# A nanobody against ribosomal protein bS6

The target is small ribosomal subunit protein bS6 from an Elusimicrobiota bacterium.

Target sequence: MVQFESTFICSPQLPPEKIDEIVERVKKLLAQEKAEITLLQKIGLKKLAYPIKHQREGFYVYLEFSGPPETANLLANLFRVLDGVIRYLTVRAGKKSLSPKSSEEVKTDGQS

Starting nanobody, numbered sequentially: EVQLVESGGGLVQAGGSLRLSCVASGIIIDINTLAWYRQPPGNERDWVATIGQDATSYADSVKGRFTVSRDNAKNTLYLQMNSLEPEDTATYYCWDYQRSIWGQGTLVTVSS

This is the structural model for those sequences.
Amino acid sequence: MVQFESTFICSPQLPPEKIDEIVERVKKLLAQEKAEITLLQKIGLKKLAYPIKHQREGFYVYLEFSGPPETANLLANLFRVLDGVIRYLTVRAGKKSLSPKSSEEVKTDGQS
Amino acid sequence: EVQLVESGGGLVQAGGSLRLSCVASGIIIDINTLAWYRQPPGNERDWVATIGQDATSYADSVKGRFTVSRDNAKNTLYLQMNSLEPEDTATYYCWDYQRSIWGQGTLVTVSS
């Protein structure tokens, strides 16, 4: 089991309950992979550091979970197909950085 | 009990103004992300505007005419609507993203 941190950003133009629907799809995927969510927060509307798909604001959701090492890639695949997710990033928590070649960071960065 | 209650709707002539209120009870909304949606007669709910702790976002159709704001001391969300058009006729709802709750709605009718 590996500890992960994931942030995804939703368009503010989504239908009213769509953010909750996306959160439930994430929970289902993680449960199917026998991962455990240790924290999930709907952070809320924030300004983007730079525009994404002509959006200057986004709705941020943050989660922490532990699961099999491949869980981050499965989560990235889900985010890529979800309309309304405009950016996401998943990284290993507690990663060690010894030299450039020994990074354990699992990183998926998709803009859709 | 947690609830959101909208008020301030009514009949107004085109070019007129209204201010809608959404009063929250049973929750504190000061850091929540809140939104206004509207449902024109016979149509689906459309997004109008969203306010977070330090960001706002507007639908293109209302930008420059409507202003979303809140008064944390009164636990109240506002929508100032100026330069109203008949196409703004709808039932207006407030939504709290953290609690996933709707208000009951307030009807705005804009006559030509």

All structures and binding effects here, however plausible, are computed predictions and have not been measured.

## CDR1, CDR2 and the strand around target Leu45

Would mutating the binder's Thr50 to Arg, Asp54 to Glu and Ser57 to Arg leave binding unaffected?

Result: No, predicted binding drops sharply, and no reliable complex emerges. In the baseline, these CDR2 residues lie near target Leu45, with Thr50 against it and Ser57 hydrogen-bonded to target Glu57. Long, charged arginines may suit that nonpolar side chain poorly.

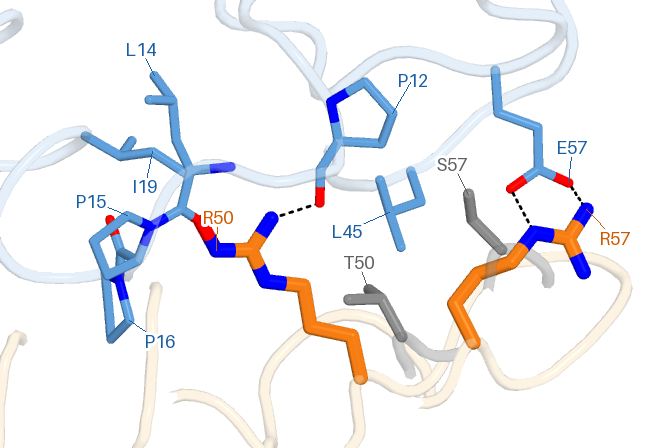
Ser57 to Arg and Thr50 to Arg near target Pro12, Leu45 and Glu57, with old side chains gray, new ones orange and target residues blue. Throughout, dashed lines are the polar contacts of just the one model drawn; a bond that most other predictions lack is treated as absent in the text.

What is the effect of Thr33 to Ile, Ile51 to Leu and Ser100 to Thr?

Result: A steep predicted decline, with no dependable pose. Thr33 in CDR1 hydrogen-bonds to the backbone of target Leu45, which an isoleucine side chain cannot do. Ser100's bonds to target Asp20 and Lys42 may also suffer, while Ile51 only grazes the target.

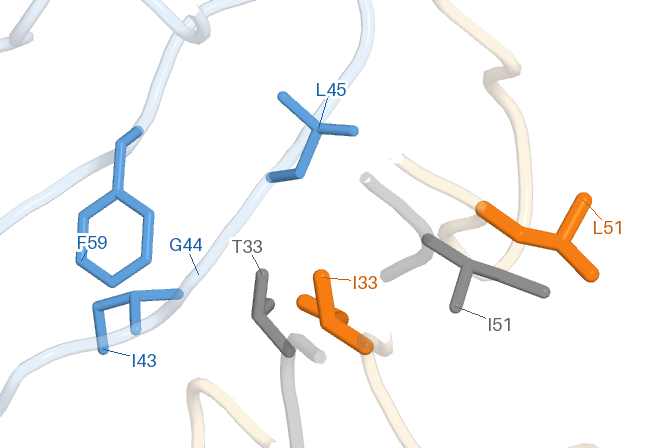
Thr33 to Ile and Ile51 to Leu near target Leu45 and Phe59.

## CDR3 and the target's helix

Can Thr33 to Met and Tyr97 to Gln be made without losing binding?

Result: No, binding is expected to fall. The pose shifts, and Met33 contacts target Lys42 and Phe59 but lacks the bond to the Leu45 backbone. In CDR3, Gln97 gives up the aromatic ring that rested on target Ile19. Either loss could matter.

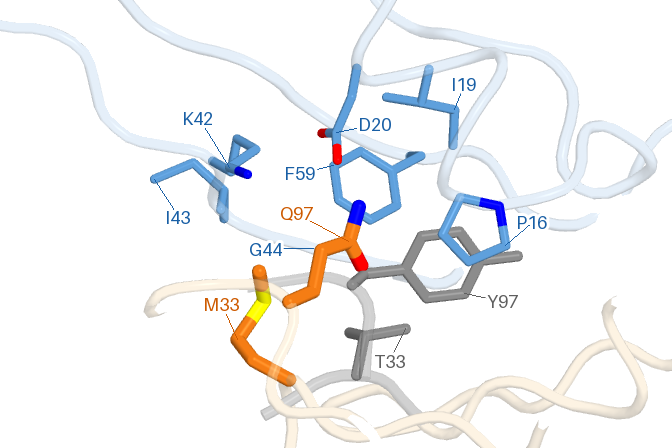
Tyr97 to Gln and Thr33 to Met near target Ile19, Lys42 and Phe59.

Would skipping Asp54 to Glu, Ser57 to Phe and Tyr97 to Trp mean missing a better binder?

Result: Yes, predicted binding improves, and this candidate becomes the baseline. In a shifted pose, Trp97 keeps tyrosine's contacts with target Ile19 and Phe59, extends over Pro16, Lys42, Gly44 and Val61, and hydrogen-bonds to Asp20 and the Pro16 backbone. A broad ring with an NH group seems suited to this partly nonpolar patch between helix and strands.

Binder Phe57 trades a hydrogen bond for added packing on target Leu45, and Glu54 settles against target Lys47. No single mutation can be credited.

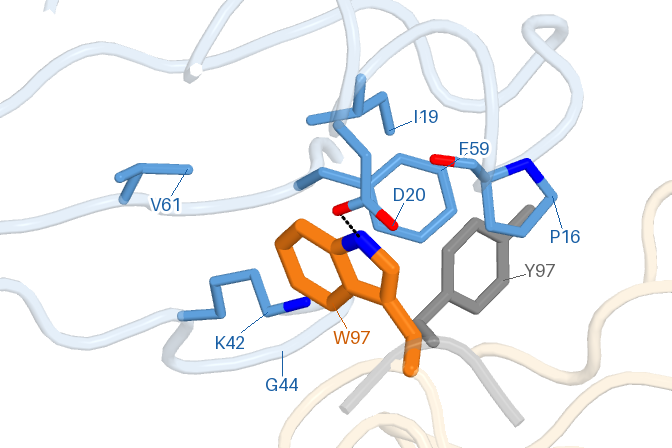
Tyr97 to Trp among target Pro16, Ile19, Asp20, Lys42 and Phe59.

## CDR2 and target residues 45 to 57

Is binding indifferent to Asn32 to Ile, Thr50 to Met and Ala55 to Met?

Result: No, it is predicted to be far weaker, and the placement becomes uncertain. Asn32 and Ala55 bond through their backbones to target Leu45 and Glu57, while Thr50 sits against Leu45 and Phe59. Bulkier side chains may prevent so close an approach.

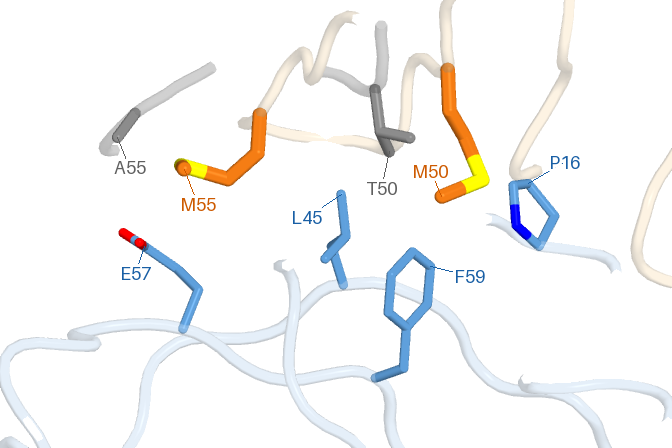
Thr50 to Met and Ala55 to Met near target Leu45, Glu57 and Phe59.

How would you sum up Gln53 to Glu, Glu54 to Gly and Phe57 to Ser?

Result: Little predicted change, so the baseline stays. Positions 53 and 54 lose most of their contact with target Lys46 and Lys47, and the ring at 57 goes. However, Glu53 and Ser57 bond to the backbones of target Leu45 and Pro12, and Ala55 gains packing, which may compensate.

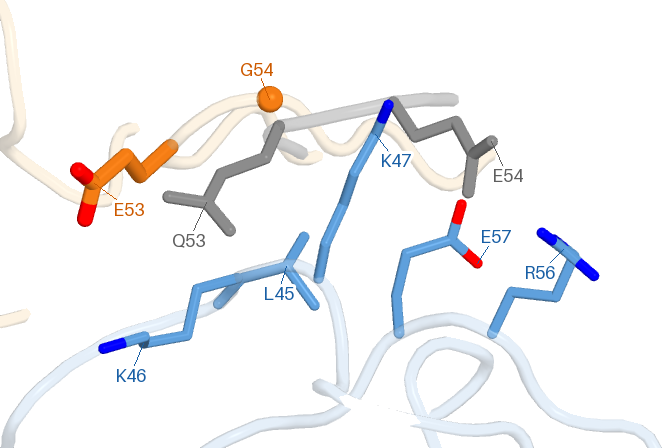
Gln53 to Glu and Glu54 to Gly near target Leu45, Lys46 and Lys47.

## Target Glu17 and the flanking loops

Are Ile51 to Arg and Trp95 to Lys safe for binding?

Result: Yes, modelled binding improves, and both mutations join the baseline. In CDR3, Trp95 rested on target Pro16, whereas Lys95 forms a salt bridge with Glu17 on the helix. Arg51, like isoleucine, hardly reaches the target, so the charge pair is the likelier cause, though it is not tested alone. Binder Gln53 also gains a backbone bond to target Leu45.

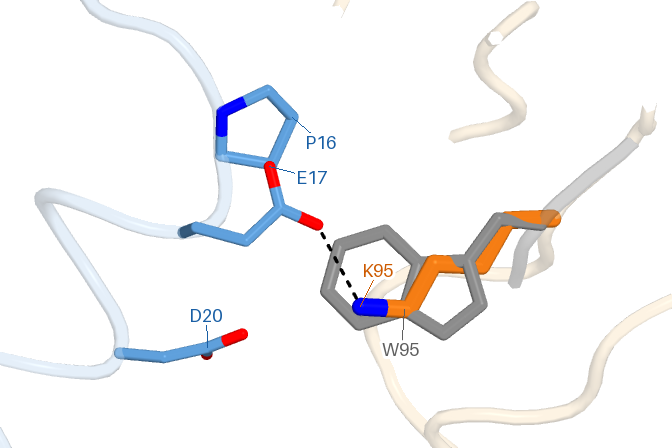
Trp95 to Lys beside target Pro16, Glu17 and Asp20.

Would a better binder be lost by dropping the candidate with Gly52 to Phe, Gln53 to Asp and Phe57 to Val?

Result: No, predicted binding is far worse, without a credible pose. Gly52 lies just off target Leu45 and Glu57, perhaps with no room for a ring. The shorter Asp53 and Val57 may also forfeit packing on target Lys46, Lys47 and Pro12.

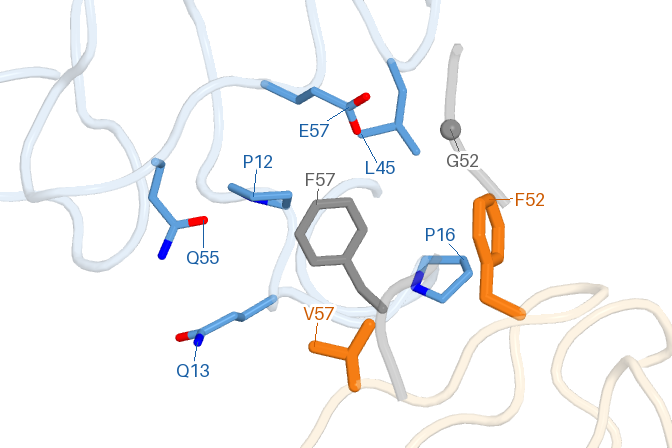
Phe57 to Val and Gly52 to Phe near target Pro12, Leu45 and Glu57.

Would binding hold steady with Ala55 to Leu, Phe57 to Tyr and Ser100 to Arg?

Result: Yes, the prediction is about the same, and the baseline stays. Leu55 adds packing on target Arg56 and Glu57, and Tyr57 keeps the ring contacts while hydrogen-bonding to target Glu57. Arg100, however, brings positive charge near target Lys42, which Ser100 now only brushes. Repulsion may cancel the gains.

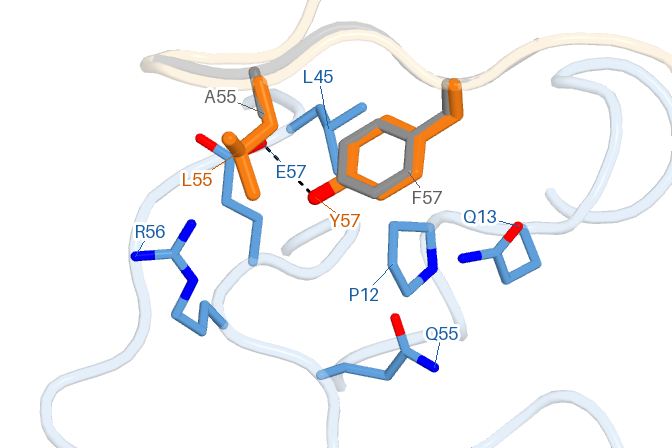
Phe57 to Tyr and Ala55 to Leu near target Pro12, Arg56 and Glu57.

What follows from Phe57 to Tyr together with Gln98 to Arg?

Result: A large predicted decline. Tyr57 makes the same contacts as in the previous candidate, so suspicion falls on Arg98 in CDR3. It bonds to the backbone of target Lys42 but loses glutamine's packing on Lys42 and Ile43 and its bond to the Ile43 backbone. A neutral amide probably fits better beside that lysine.

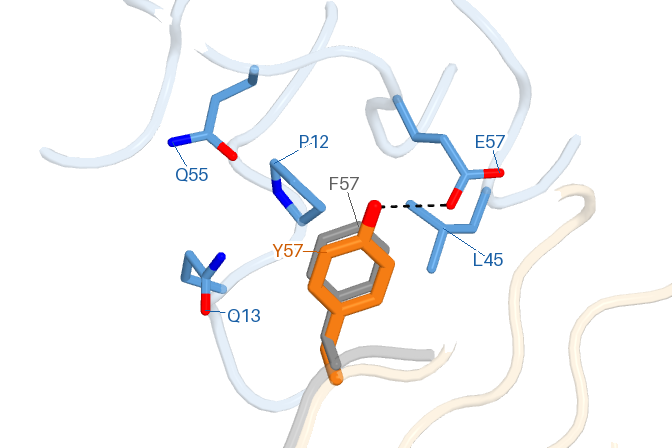
Phe57 to Tyr near target Pro12, Leu45 and Glu57.

## The surface around target Leu45, Lys47 and Phe59

Could one order Arg51 to Lys, Gly52 to Tyr and Glu54 to Asp without worrying about binding?

Result: No, expected binding falls steeply, and no trustworthy complex forms. Asp54 may be too short for the salt bridge that Glu54 now makes with target Lys47. Since glycine at 54 was tolerated earlier and position 51 makes little contact, crowding by Tyr52 seems likelier.

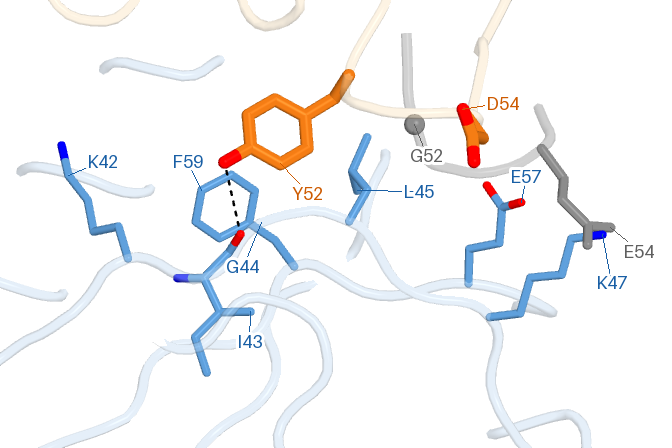
Gly52 to Tyr and Glu54 to Asp near target Leu45, Lys47 and Glu57.

Would passing over Thr33 to Trp, Gln53 to Trp and Glu54 to Asn sacrifice a stronger binder?

Result: No, this candidate is predicted to be much weaker and has no settled pose. Large rings replace polar side chains that bond to the backbones of target Leu45 and Lys47, and may not fit there. Asn54 also lacks the charge for a salt bridge.

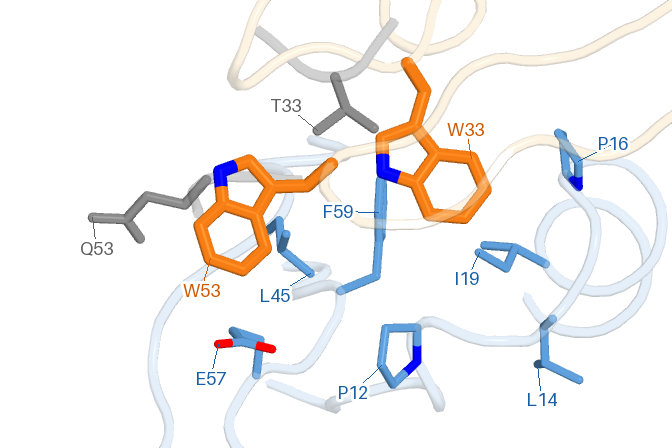
Thr33 to Trp and Gln53 to Trp near target Leu45, Glu57 and Phe59.

Do Thr33 to Leu and Gly52 to Ser leave binding as it is?

Result: No, computed binding drops heavily, leaving the pose in doubt. Leucine removes the hydroxyl that bonds to the target Leu45 backbone. Even serine could be too large at 52, or disfavor a loop shape that glycine allows.

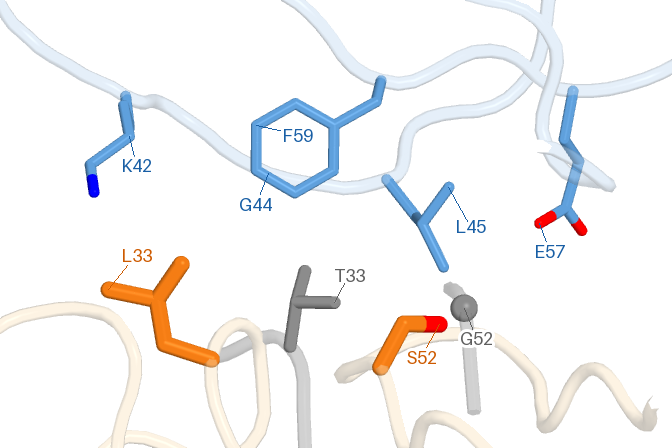
Thr33 to Leu and Gly52 to Ser near target Gly44, Leu45 and Glu57.

In brief, what comes of Gly52 to Tyr, Gln53 to Met and Ser100 to Thr?

Result: A severe predicted loss, with no convincing placement. Met53 cannot reproduce glutamine's side-chain bond to the target Lys47 backbone, and Tyr52 again adds bulk near target Leu45. Position 100, which accepted arginine, is a less likely cause.

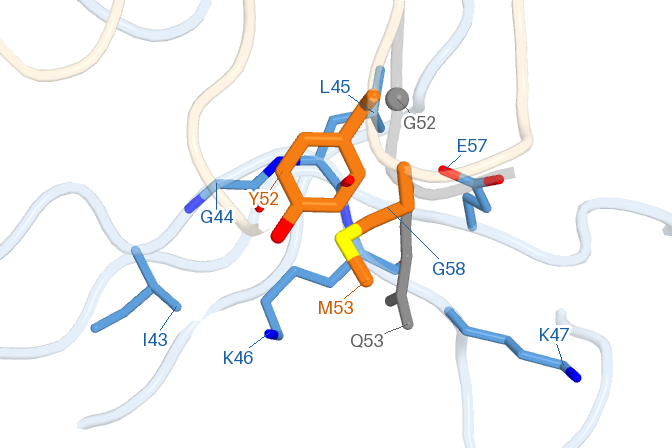
Gly52 to Tyr and Gln53 to Met, overlaid on the baseline pose, near target Leu45, Lys46 and Lys47.

Is binding secure with Thr50 to Glu, Gly52 to Ala and Glu54 to Asp?

Result: No, it is expected to fall sharply, and the complex is poorly defined. Glu50 would put a charge against the nonpolar target Leu45 and Phe59. Ala52 adds only a methyl group, but its effect cannot be separated from those of Glu50 and the shorter Asp54.

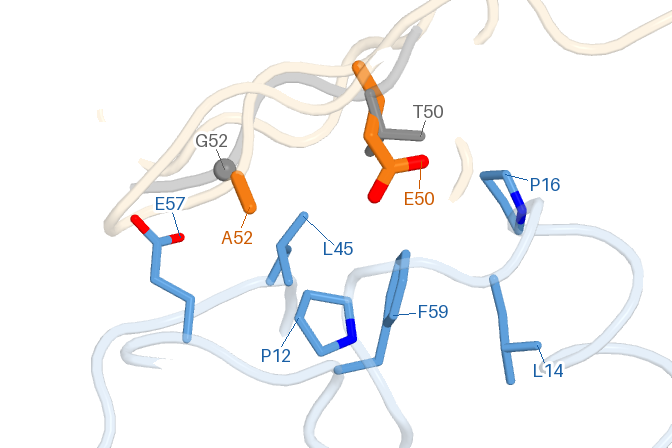
Thr50 to Glu and Gly52 to Ala, overlaid on the baseline pose, near target Leu45, Glu57 and Phe59.

If Thr33 to Val, Gln53 to Met and Phe57 to Arg were left off the panel, would an improvement be missed?

Result: No, modelled binding is far poorer, and no firm pose appears. Valine mimics threonine's shape without its hydroxyl, again hinting that the bond to target Leu45 matters. Met53 also loses an amide, and Arg57 replaces a ring lying on target Pro12 and Leu45.

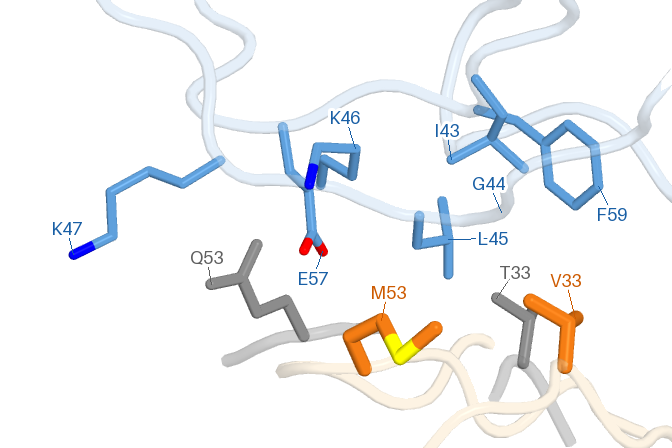
Gln53 to Met and Thr33 to Val near target Leu45, Lys47 and Phe59.

Would Thr50 to Pro, Gly52 to Ser and Glu54 to Tyr be neutral for binding?

Result: No, a large drop is predicted, with no reliable docking. Proline may distort the backbone that holds position 50 against target Leu45 and Phe59. The candidate also gives up Gly52 and the charge pairing with target Lys47.

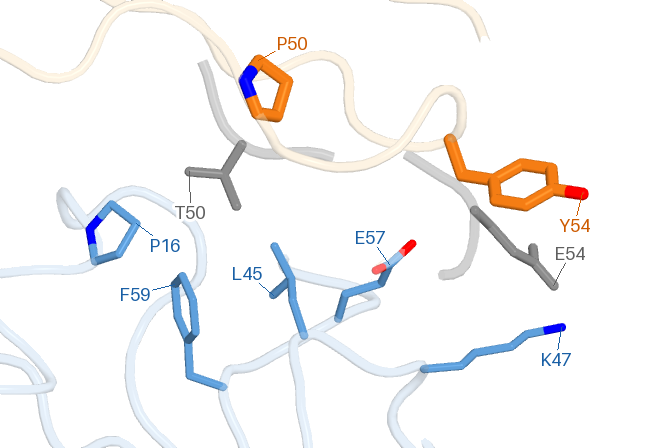
Glu54 to Tyr and Thr50 to Pro, overlaid on the baseline pose, near target Leu45, Lys47 and Phe59.

What is the consequence of Glu54 to Lys and Trp97 to Phe?

Result: A major predicted decline, with the pose unresolved. Lys54 would face target Lys47 with a like charge. Phe97 is smaller than tryptophan and lacks its ring NH for bonding near target Pro16 and Asp20. Either could be responsible.

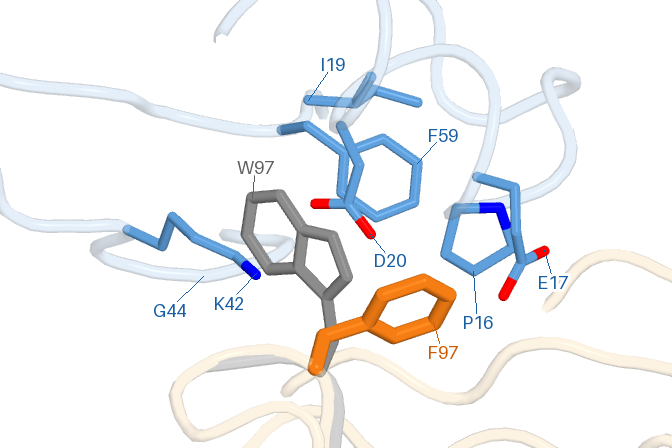
Trp97 to Phe, overlaid on the baseline pose, among target Pro16, Ile19, Asp20 and Phe59.

## The whole interface

The best design carries Ile51 to Arg, Asp54 to Glu, Ser57 to Phe, Trp95 to Lys and Tyr97 to Trp. It is predicted to bind far better than the starting nanobody, with a confidently modelled interface.

Final sequence: EVQLVESGGGLVQAGGSLRLSCVASGIIIDINTLAWYRQPPGNERDWVATRGQEATFYADSVKGRFTVSRDNAKNTLYLQMNSLEPEDTATYYCKDWQRSIWGQGTLVTVSS

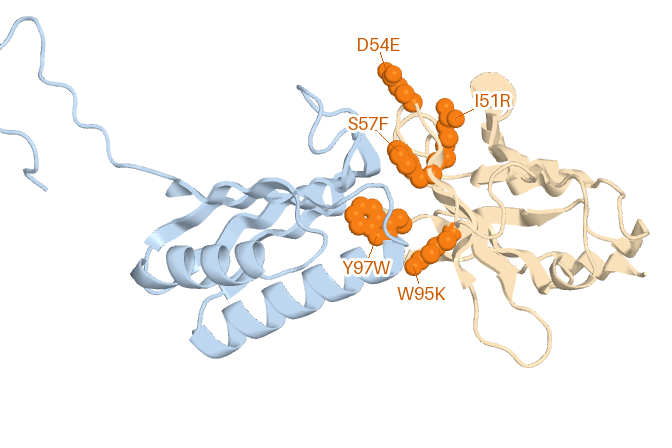
The final complex, with the target pale blue, the binder pale orange and side chains that differ from the start as orange spheres.

Because mutations come in groups, the preferences at single positions are inferences. At the target's helix, the predictions favor tryptophan at binder position 97, covering target Pro16, Ile19 and Phe59 and bonding to Asp20. They also favor a positive Lys95 opposite target Glu17, with the framework's Tyr37 and Trp47 resting around target Pro16.

Along the target's strand from Lys42 to Lys47, they favor Thr33's hydroxyl for the Leu45 backbone, a compact Thr50, no side chain at Gly52, and a neutral Gln98 by Ile43. Polar Gln53 and acidic Glu54 suit target Lys47, and an aromatic residue at binder position 57 suits target Pro12 and Leu45, although these positions tolerate some change.

The predictions argue against replacing Thr33 with a nonpolar residue, enlarging Thr50 or Gly52, shrinking Trp97, or placing positive charge at binder positions 54 and 98, beside the target's lysines.